The target is a polymerase beta nucleotidyltransferase domain-containing protein from Bacillota.

Target sequence: MNEAENIINEIKEKLIDTINPKAIILFGSTAKNDNDENSDIDLLIIWDGVEDLNNVQRRIKLREIIGFVNKPLDILTYTSDELKQVIKDDRSFTATIIKEGKIIYG

Starting minibinder sequence: QLMLAIIKQFQSLFTIFLESFYDNDDEDDVEKDFKQLMALMNKYAKKTSAKNPYYKQIAKFFLRLMKKLLKKKKKKKQ

Predicted starting complex, target first:
């Protein structure tokens, strides 16, 4: 397995063990080309039950859980309800992630 | 290149700070976010400095920018 796959699996395990998200979706160049070692890791995390945290705080918390990784890492997150609202525009970046991304959990 | 990949991770934390800075009118909430991001930035610098000491300097650069912006926001509210 390449380094990106190992890092992604480690992130997945940490998130399942701590917050048990509704879904984890891999997107971007790594989702399109599994063998590209220079690609960023781009993750969309669907995370429910976080009523007291705004989106900035949720992303900070996710970074605290995941820790440092030896690859560029981008994290997007929505609750299920937020996702429903954002993807009403089927041209949105998030709608594209849902259409083209690789569901790795959930 | 590994160096650029690691720098992008510091840059990503700075981007989260910018969203806090611009989207949040409460400077105490921005300062709370800053302290959490500073802790993360310092953890990243610690983990990477054995590979290349310049990563610590990069972390200091971003922290200096964040502190400048935070000071500016406090001044504006006065």
């Amino acid at each position: 397995m390449n380094e990106a796959e190992n890092i992604i699996n480690e992130i997945k395990e940490k998130l399942i063990d701590t917050i048990n998200p509704k879904a984890i979706i891999l997107f971007g160049s790594t989702a399109k080309n599994d063998n590209d070692e220079n690609s960023d890791i781009d993750l969309l995390i669907i995370w429910d039950g976080v009523e007291d945290l705004n989106n900035v705080q949720r992303r900070i918390k996710l970074r605290e859980i995941i820790g440092f990784v030896n690859k560029p890492l981008d994290i997007l997150t929505y609750t299920s309800d937020e996702l429903k609202q954002v993807i009403k525009d089927d041209r949105s970046f998030t709608a594209t992630i849902i259409k083209e991304g690789k569901i790795i959990y959930g | 290149q590994l160096m650029l990949a690691i720098i992008k991770q510091f840059q990503s934390l700075f981007t989260i700070f910018l969203e806090s800075f611009y989207d949040n009118d409460d400077e105490d909430d921005v300062e709370k976010d800053f302290k959490q991001l500073m802790a993360l930035m310092n953890k990243y610098a610690k983990k990477t400095s054995a590979k290349n000491p310049y990563y610590k300097q990069i972390a200091k650069f971003f922290l200096r920018l964040m502190k400048k912006l935070l000071k500016k926001k406090k001044k504006k509210k006065q």

All structures here are computed, and every stated effect on binding comes from a calculated interface score rather than an experiment.

Round 1 makes Q36R in the binder's second helix, and predicted affinity rises. Gln36 hydrogen-bonds to the target's Gln57 and rests against its Ile60. Arg36 keeps the Ile60 contact and forms a salt bridge with Glu64, one turn farther along the same target helix. The charge pair apparently outweighs the loss of hydrogen bonds to Gln57 from both this position and the binder's Asp33. The variant becomes the parent sequence.

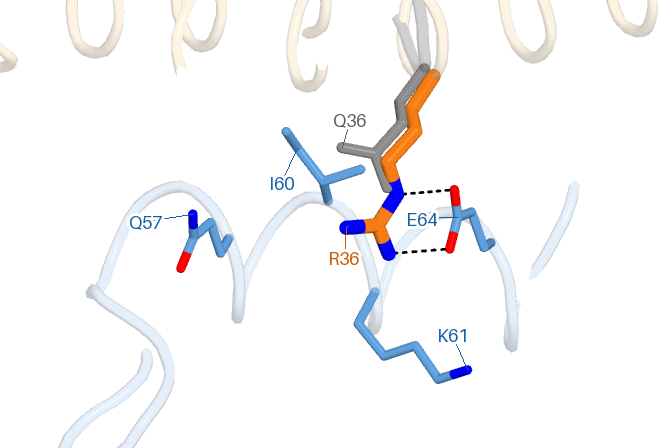
Q36R near the target's Gln57, Ile60, Lys61 and Glu64, with the old side chain in gray, the new one in orange and target residues in blue. These views use one predicted model apiece and draw its polar contacts as dashes; the description keeps to bonds found in a majority of the models.

Round 2 tries Y44F, also in helix 2, and the score is essentially unchanged. Phe44 lies against the target's loop residues Gly67 and Phe68 just as Tyr44 does. At this stage the ring seems to supply the contact, with little help from the hydroxyl. Tyr44 stays.

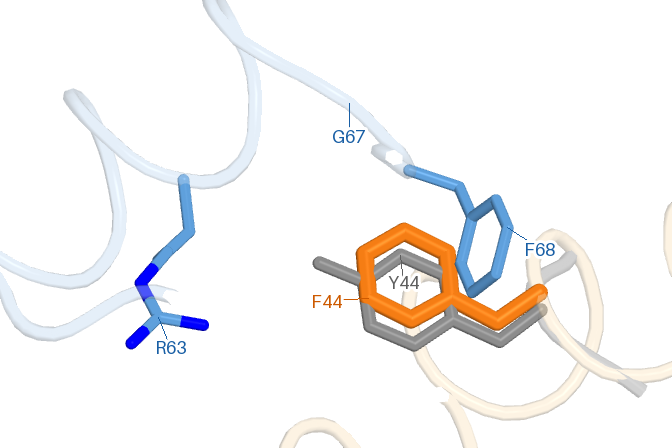
Y44F beside the target's Arg63, Gly67 and Phe68.

In round 3, R36Y is far inferior by the score. Tyrosine still meets the target's Ile60, but a neutral ring cannot replace the salt bridge to Glu64. Together with round 1, this suggests that position 36 needs to pair with the acid as well as cover the isoleucine. Arg36 is retained.

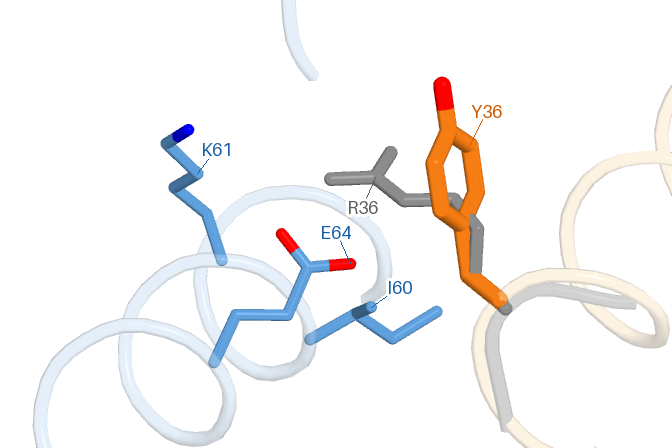
R36Y with the target's Ile60, Lys61 and Glu64.

Round 4 puts Q9R into helix 1, and predicted affinity holds about level. Gln9 touches the target's Phe68 and hydrogen-bonds to the backbone of Val69 and Lys71. The longer arginine instead bonds to Asn70, including its backbone, and lies along Asn70, Lys71 and Pro72. Meanwhile the binder's Ala5 loses contact with target Pro72, and its Tyr44 with target Gly67. The exchange looks roughly even, and it is not adopted.

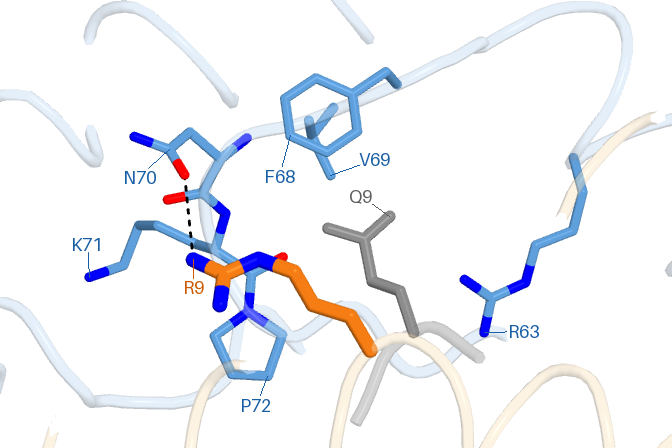
Q9R among the target's Arg63, Phe68, Val69, Asn70, Lys71 and Pro72.

Round 5 shortens the same side chain with Q9N, which is superior by the score. Asn9 gives up glutamine's contacts with the target's Phe68 and Val69, keeps the backbone hydrogen bond to Lys71, and adds bonds to Arg63 and the backbone of Leu73. The binder's Tyr44 also trades its contact with target Gly67 for a hydrogen bond to the Val69 backbone. An amide both donates and accepts hydrogen bonds, and the shorter one seems better placed where the target's loop runs into a strand. Asn9 joins the parent sequence.

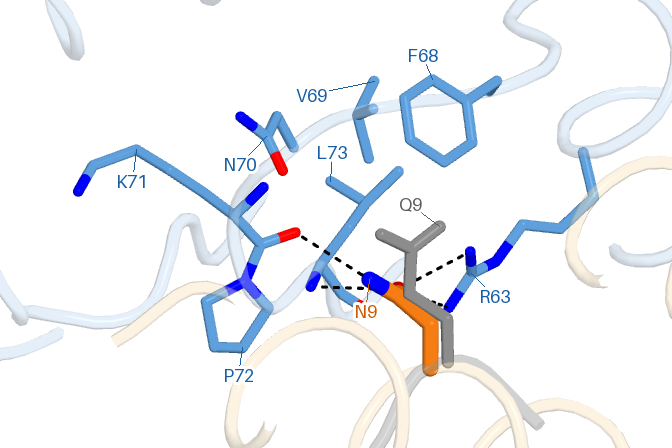
Q9N with the target's Arg63 and the stretch from Phe68 to Leu73.

With E19W in round 6, predicted affinity falls sharply. Glu19, in helix 1, forms a salt bridge with the target's Arg59, whereas tryptophan only grazes Asn55, Val56 and Arg59. Elsewhere, the hydrogen bond to the target's Val69 backbone passes from the binder's Tyr44 to its Asn9, and Tyr44 regains contact with target Gly67. The likeliest cost is the loss of a charge pair with no snug site for the large ring in return. Glu19 stays.

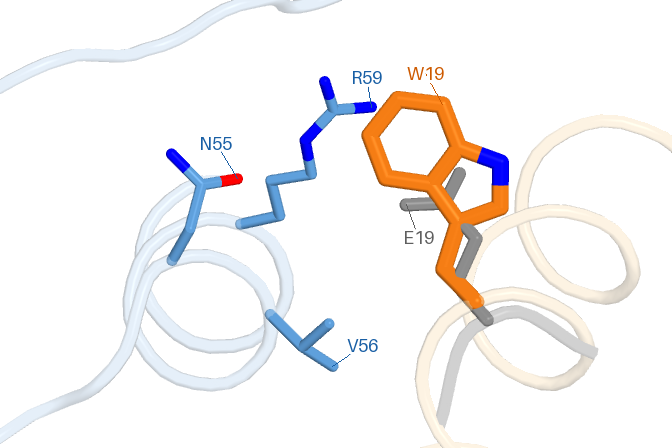
E19W facing the target's Asn55, Val56 and Arg59.

Round 7 tests Y54K in helix 3, with no appreciable effect on the score. Neither tyrosine nor lysine makes a lasting contact with the target, so swapping a ring for a charge has little to act on at the interface. The parent sequence is unchanged.

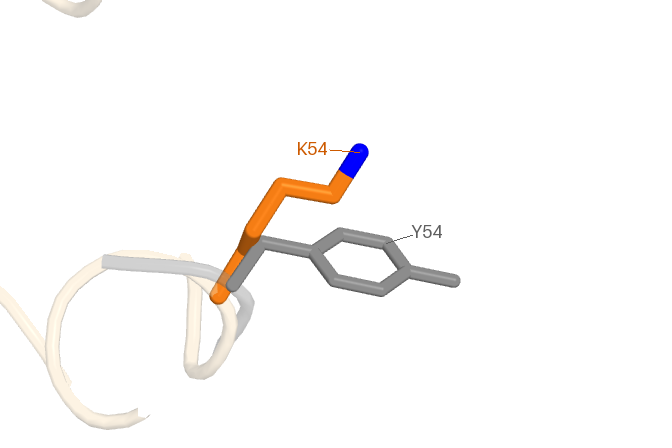
Y54K, with no target residue near enough to be drawn.

K76A, in round 8, likewise leaves predicted affinity about where it was. This position, near the far end of helix 3, does not engage the target with either side chain, which fits the indifference to losing its charge. The mutation is set aside.

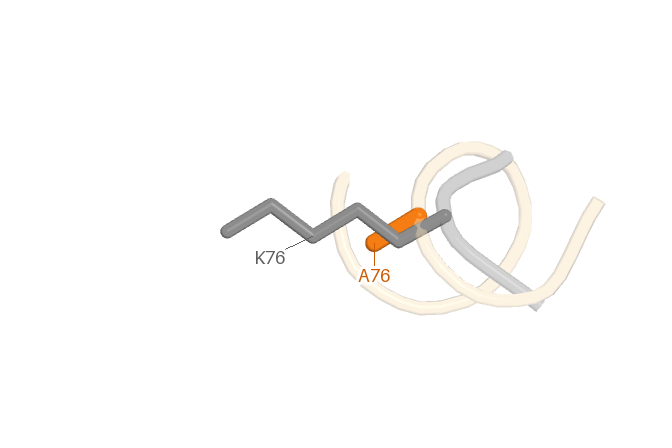
K76A, with no target residue within drawing range.

Round 9 combines L2N, N24V, R36Q and Y44Q, and the result is inferior by the score. Leu2 only brushes the target's Asn70, while Asn2 hydrogen-bonds to its Asn38. Binder loop position 24 stays marginally in touch with target Asn54. Gln36 keeps the target's Ile60 but loses the Glu64 salt bridge, and Gln44 keeps Phe68 but loses the bond to the Val69 backbone. The binder's Asn9 picks up that bond and drops the one to target Arg63. Reversing round 1 plausibly contributes, though the four effects cannot be separated here. None of the mutations is kept.

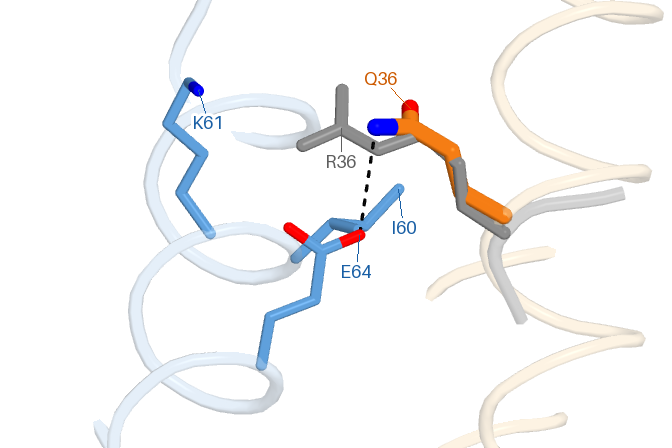
R36Q with the target's Ile60, Lys61 and Glu64.

Round 10 brings E27V, D29E and K43E in helix 2 together with Y55L in helix 3, and predicted affinity rises. Positions 27 and 55 have no stable target contact before or after. Glu29 just reaches the target's Asn54 and Gln57, which Asp29 does not, and Glu43 skims Gly67 and Phe68 where Lys43 skims only Gly67. Such faint contacts do not explain the gain, and no single mutation can be credited. All four enter the parent sequence.

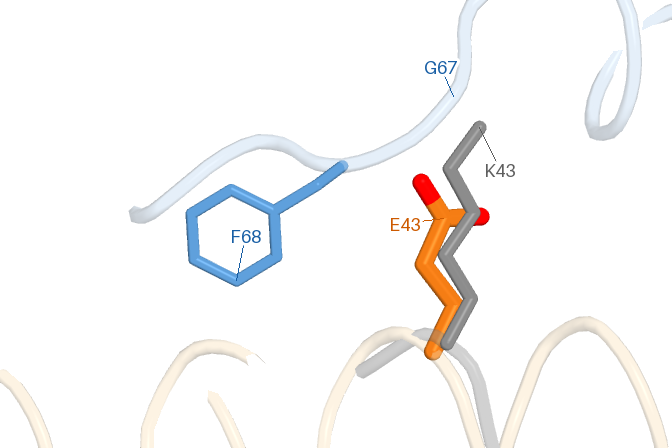
K43E next to the target's Gly67 and Phe68.

In round 11, T48L proves inferior by the score. Thr48, in helix 2, sits against the target's Phe68, but leucine makes no persistent contact, and the binder's Tyr44 loses a hydrogen bond it now makes to the backbone of target Gly67. Although leucine is more hydrophobic, the compact threonine seems to fit better beside this ring. Thr48 remains.

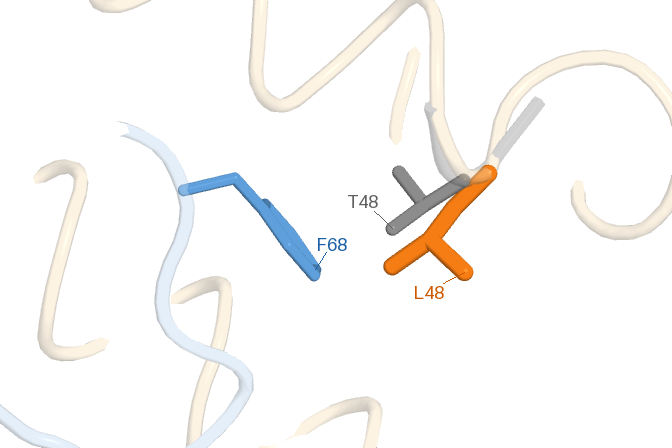
T48L beside the target's Phe68.

Round 12 applies K8N, E19Y, S20V and D33T, and predicted affinity falls steeply. In helix 1, Asn8 still touches the target's Pro72 but lacks lysine's salt bridge to Asp40, and Tyr19 loses the Arg59 bridge without finding another partner. Val20 sits more firmly on target Val56 than serine does. In helix 2, Thr33 has a weaker hold on target Ile60 than aspartate, and Leu37 loses that residue altogether. The binder's Tyr44 also lets go of target Arg63, while its Asn9 gains a bond to the Val69 backbone.

The broken charge pairs are the natural suspects, especially as an aromatic residue at 19 also fared badly in round 6, but the blame cannot be divided. The set is discarded.

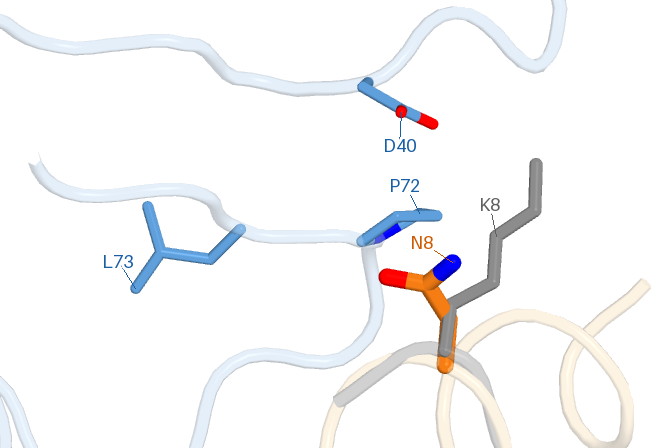
K8N near the target's Asp40, Pro72 and Leu73.

Round 13 makes L13Q in helix 1, and the score hardly moves. Leu13 lies against the target's Arg63, which glutamine scarcely reaches, and the binder's Asn9, Ser12 and Tyr44 all lose their hydrogen bonds to that arginine. The contacts would suggest a penalty, so they do not account for the outcome. The bonds around Arg63 may matter less than they appear to. Leu13 stays.

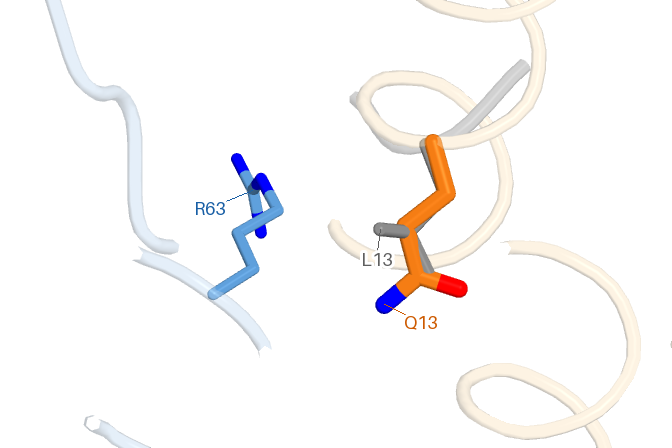
L13Q beside the target's Arg63.

For N9D in round 14, predicted affinity falls. Aspartate turns the hydrogen bond with the target's Arg63 into a salt bridge and keeps the bond to the Leu73 backbone, but loses the one to the Lys71 backbone. Other binder–target contacts go too: Ala5 with Lys71, Ser12 with Asp74, and Tyr44 with Arg63. Aspartate is nearly the same shape as asparagine, but its side chain cannot donate a hydrogen bond, and its charge may be unwelcome near backbone carbonyls and the target's Asp74. Asn9 is retained.

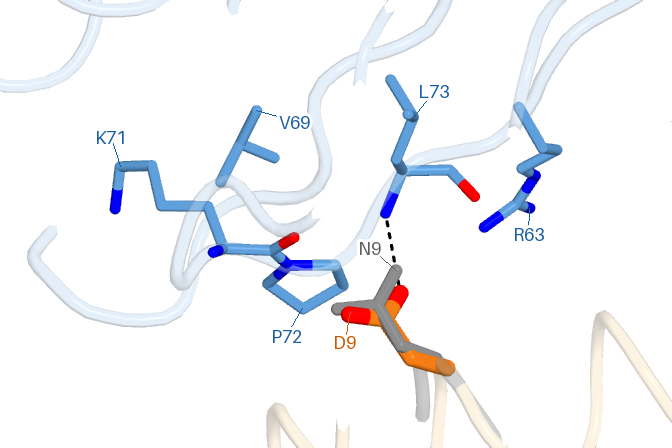
N9D among the target's Arg63, Val69, Lys71, Pro72 and Leu73.

Round 15 groups N9E, L13Q, R36K and E43L, and the variant is much inferior by the score. The binder shifts on the target, and none of the four new residues holds a contact. Gone are the hydrogen bonds from position 9, the contact of 13 with target Arg63, the hold of 36 on target Ile60 and Glu64, and the light touch of 43 on the target loop. The binder's Ala5 and Ser12 also part from target Lys71 and Arg63, respectively. L13Q alone was tolerated, so disturbing positions 9 and 36 together is a plausible cause, though an unproven one. Nothing carries forward.

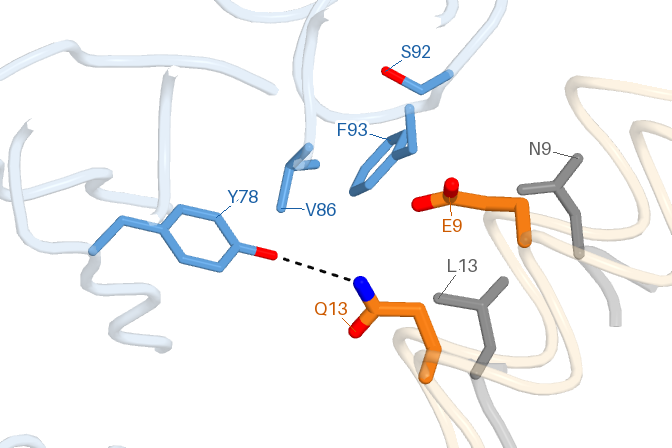
N9E and L13Q, with the old binder laid onto the new pose and the target's Tyr78, Val86, Ser92 and Phe93 drawn.

Round 16 tries E19D, and predicted affinity is about the same. The shorter acid still forms the salt bridge with the target's Arg59. Set against tryptophan in round 6, this suggests that negative charge matters more here than exact length. The parent sequence keeps Glu19.

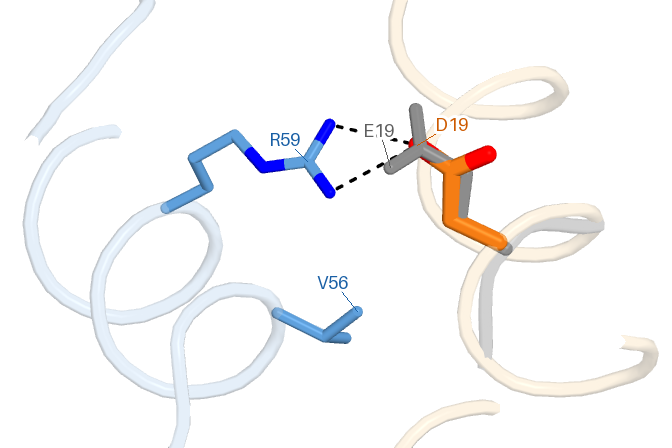
E19D with the target's Val56 and Arg59.

D33V in round 17 comes out roughly even by the score. Asp33 leans on the target's Ile60, and valine touches both Ile60 and Val56, as suits a nonpolar side chain. However, the binder's Tyr44 loses its hydrogen bond to the backbone of target Gly67. The added contact brings no clear net benefit, and Asp33 stays.

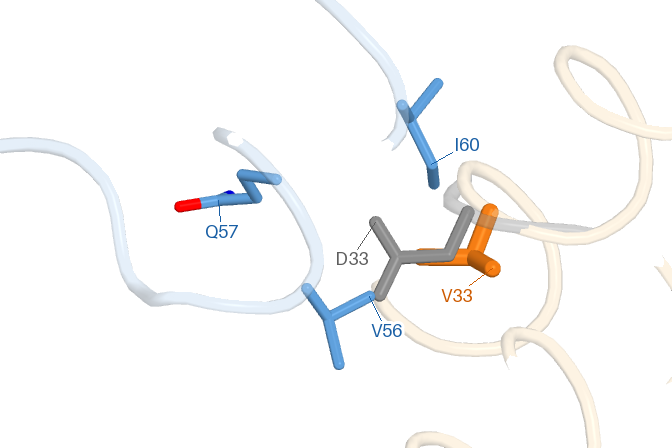
D33V near the target's Val56, Gln57 and Ile60.

Round 18 reverses one mutation from round 10 with E29D, and predicted affinity is little changed. The slight contact of Glu29 with the target's Asn54 and Gln57 disappears at no evident cost, so this position is unlikely to explain that earlier gain by itself. Glu29 is left in place.

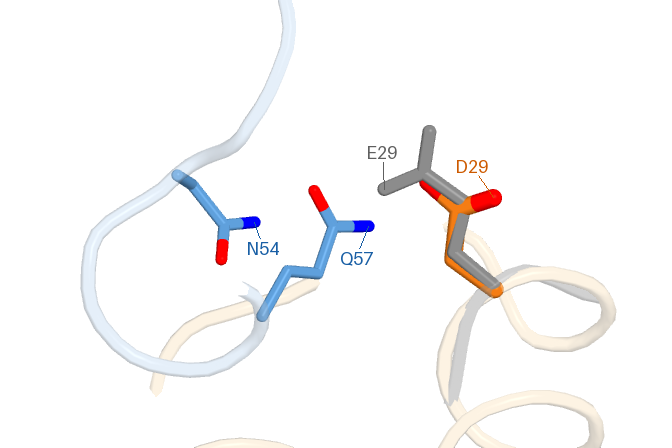
E29D near the target's Asn54 and Gln57.

The best design overall is the parent sequence established in round 10, carrying Q9N, E27V, D29E, Q36R, K43E and Y55L. It is far superior to the starting design by the score, and its interface is predicted with confidence.

Final sequence: QLMLAIIKNFQSLFTIFLESFYDNDDVDEVEKDFKRLMALMNEYAKKTSAKNPYLKQIAKFFLRLMKKLLKKKKKKKQ

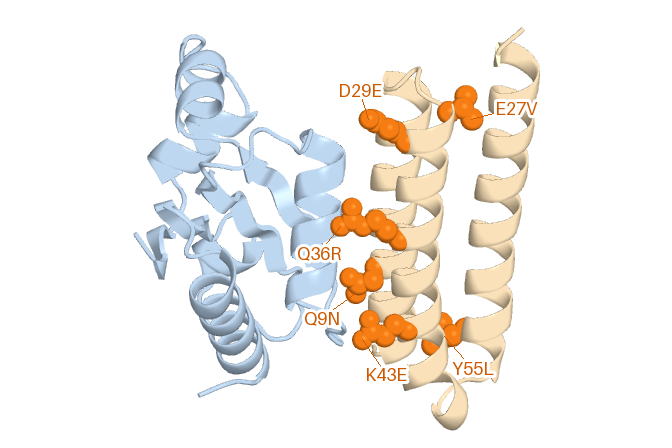
The whole final complex, with the target in pale blue, the binder in pale orange and side chains that differ from the start as orange spheres.

The predictions favor a binder that lays two helices across the target's Arg59–Glu64 helical face and the following loop and strand, with matched charges at the margins. The best-supported needs are arginine at binder position 36, covering target Ile60 and pairing with Glu64, and an acid of either length at 19, opposite target Arg59. Position 9 does best with asparagine, a short neutral amide that bonds to the target's Lys71 and Leu73 backbone. Lys8 pairs with target Asp40, although it was never changed alone.

Between these polar anchors, the binder's Ile16, Asp33 and Leu37 cover target Ile60, and its Leu40 lies over Arg63 and Glu64. The target's Phe68 is surrounded by the binder's Ile6, Tyr44, Lys47 and Thr48. Of these, position 48 prefers threonine to leucine, and 44 accepted either tyrosine or phenylalanine, though that test preceded the hydrogen bonds Tyr44 makes in the final model. Positions 13, 29, 33, 54 and 76 each tolerated the single mutation tried.

The predictions argue against aromatic residues in place of the charges at 19 and 36, an acid at 9, and leucine at 48. A new salt bridge or a greasier side chain is no guarantee of higher predicted affinity here, and the modelled interface appears to favor residues that also leave their neighbors' contacts with the target's loop and strand intact.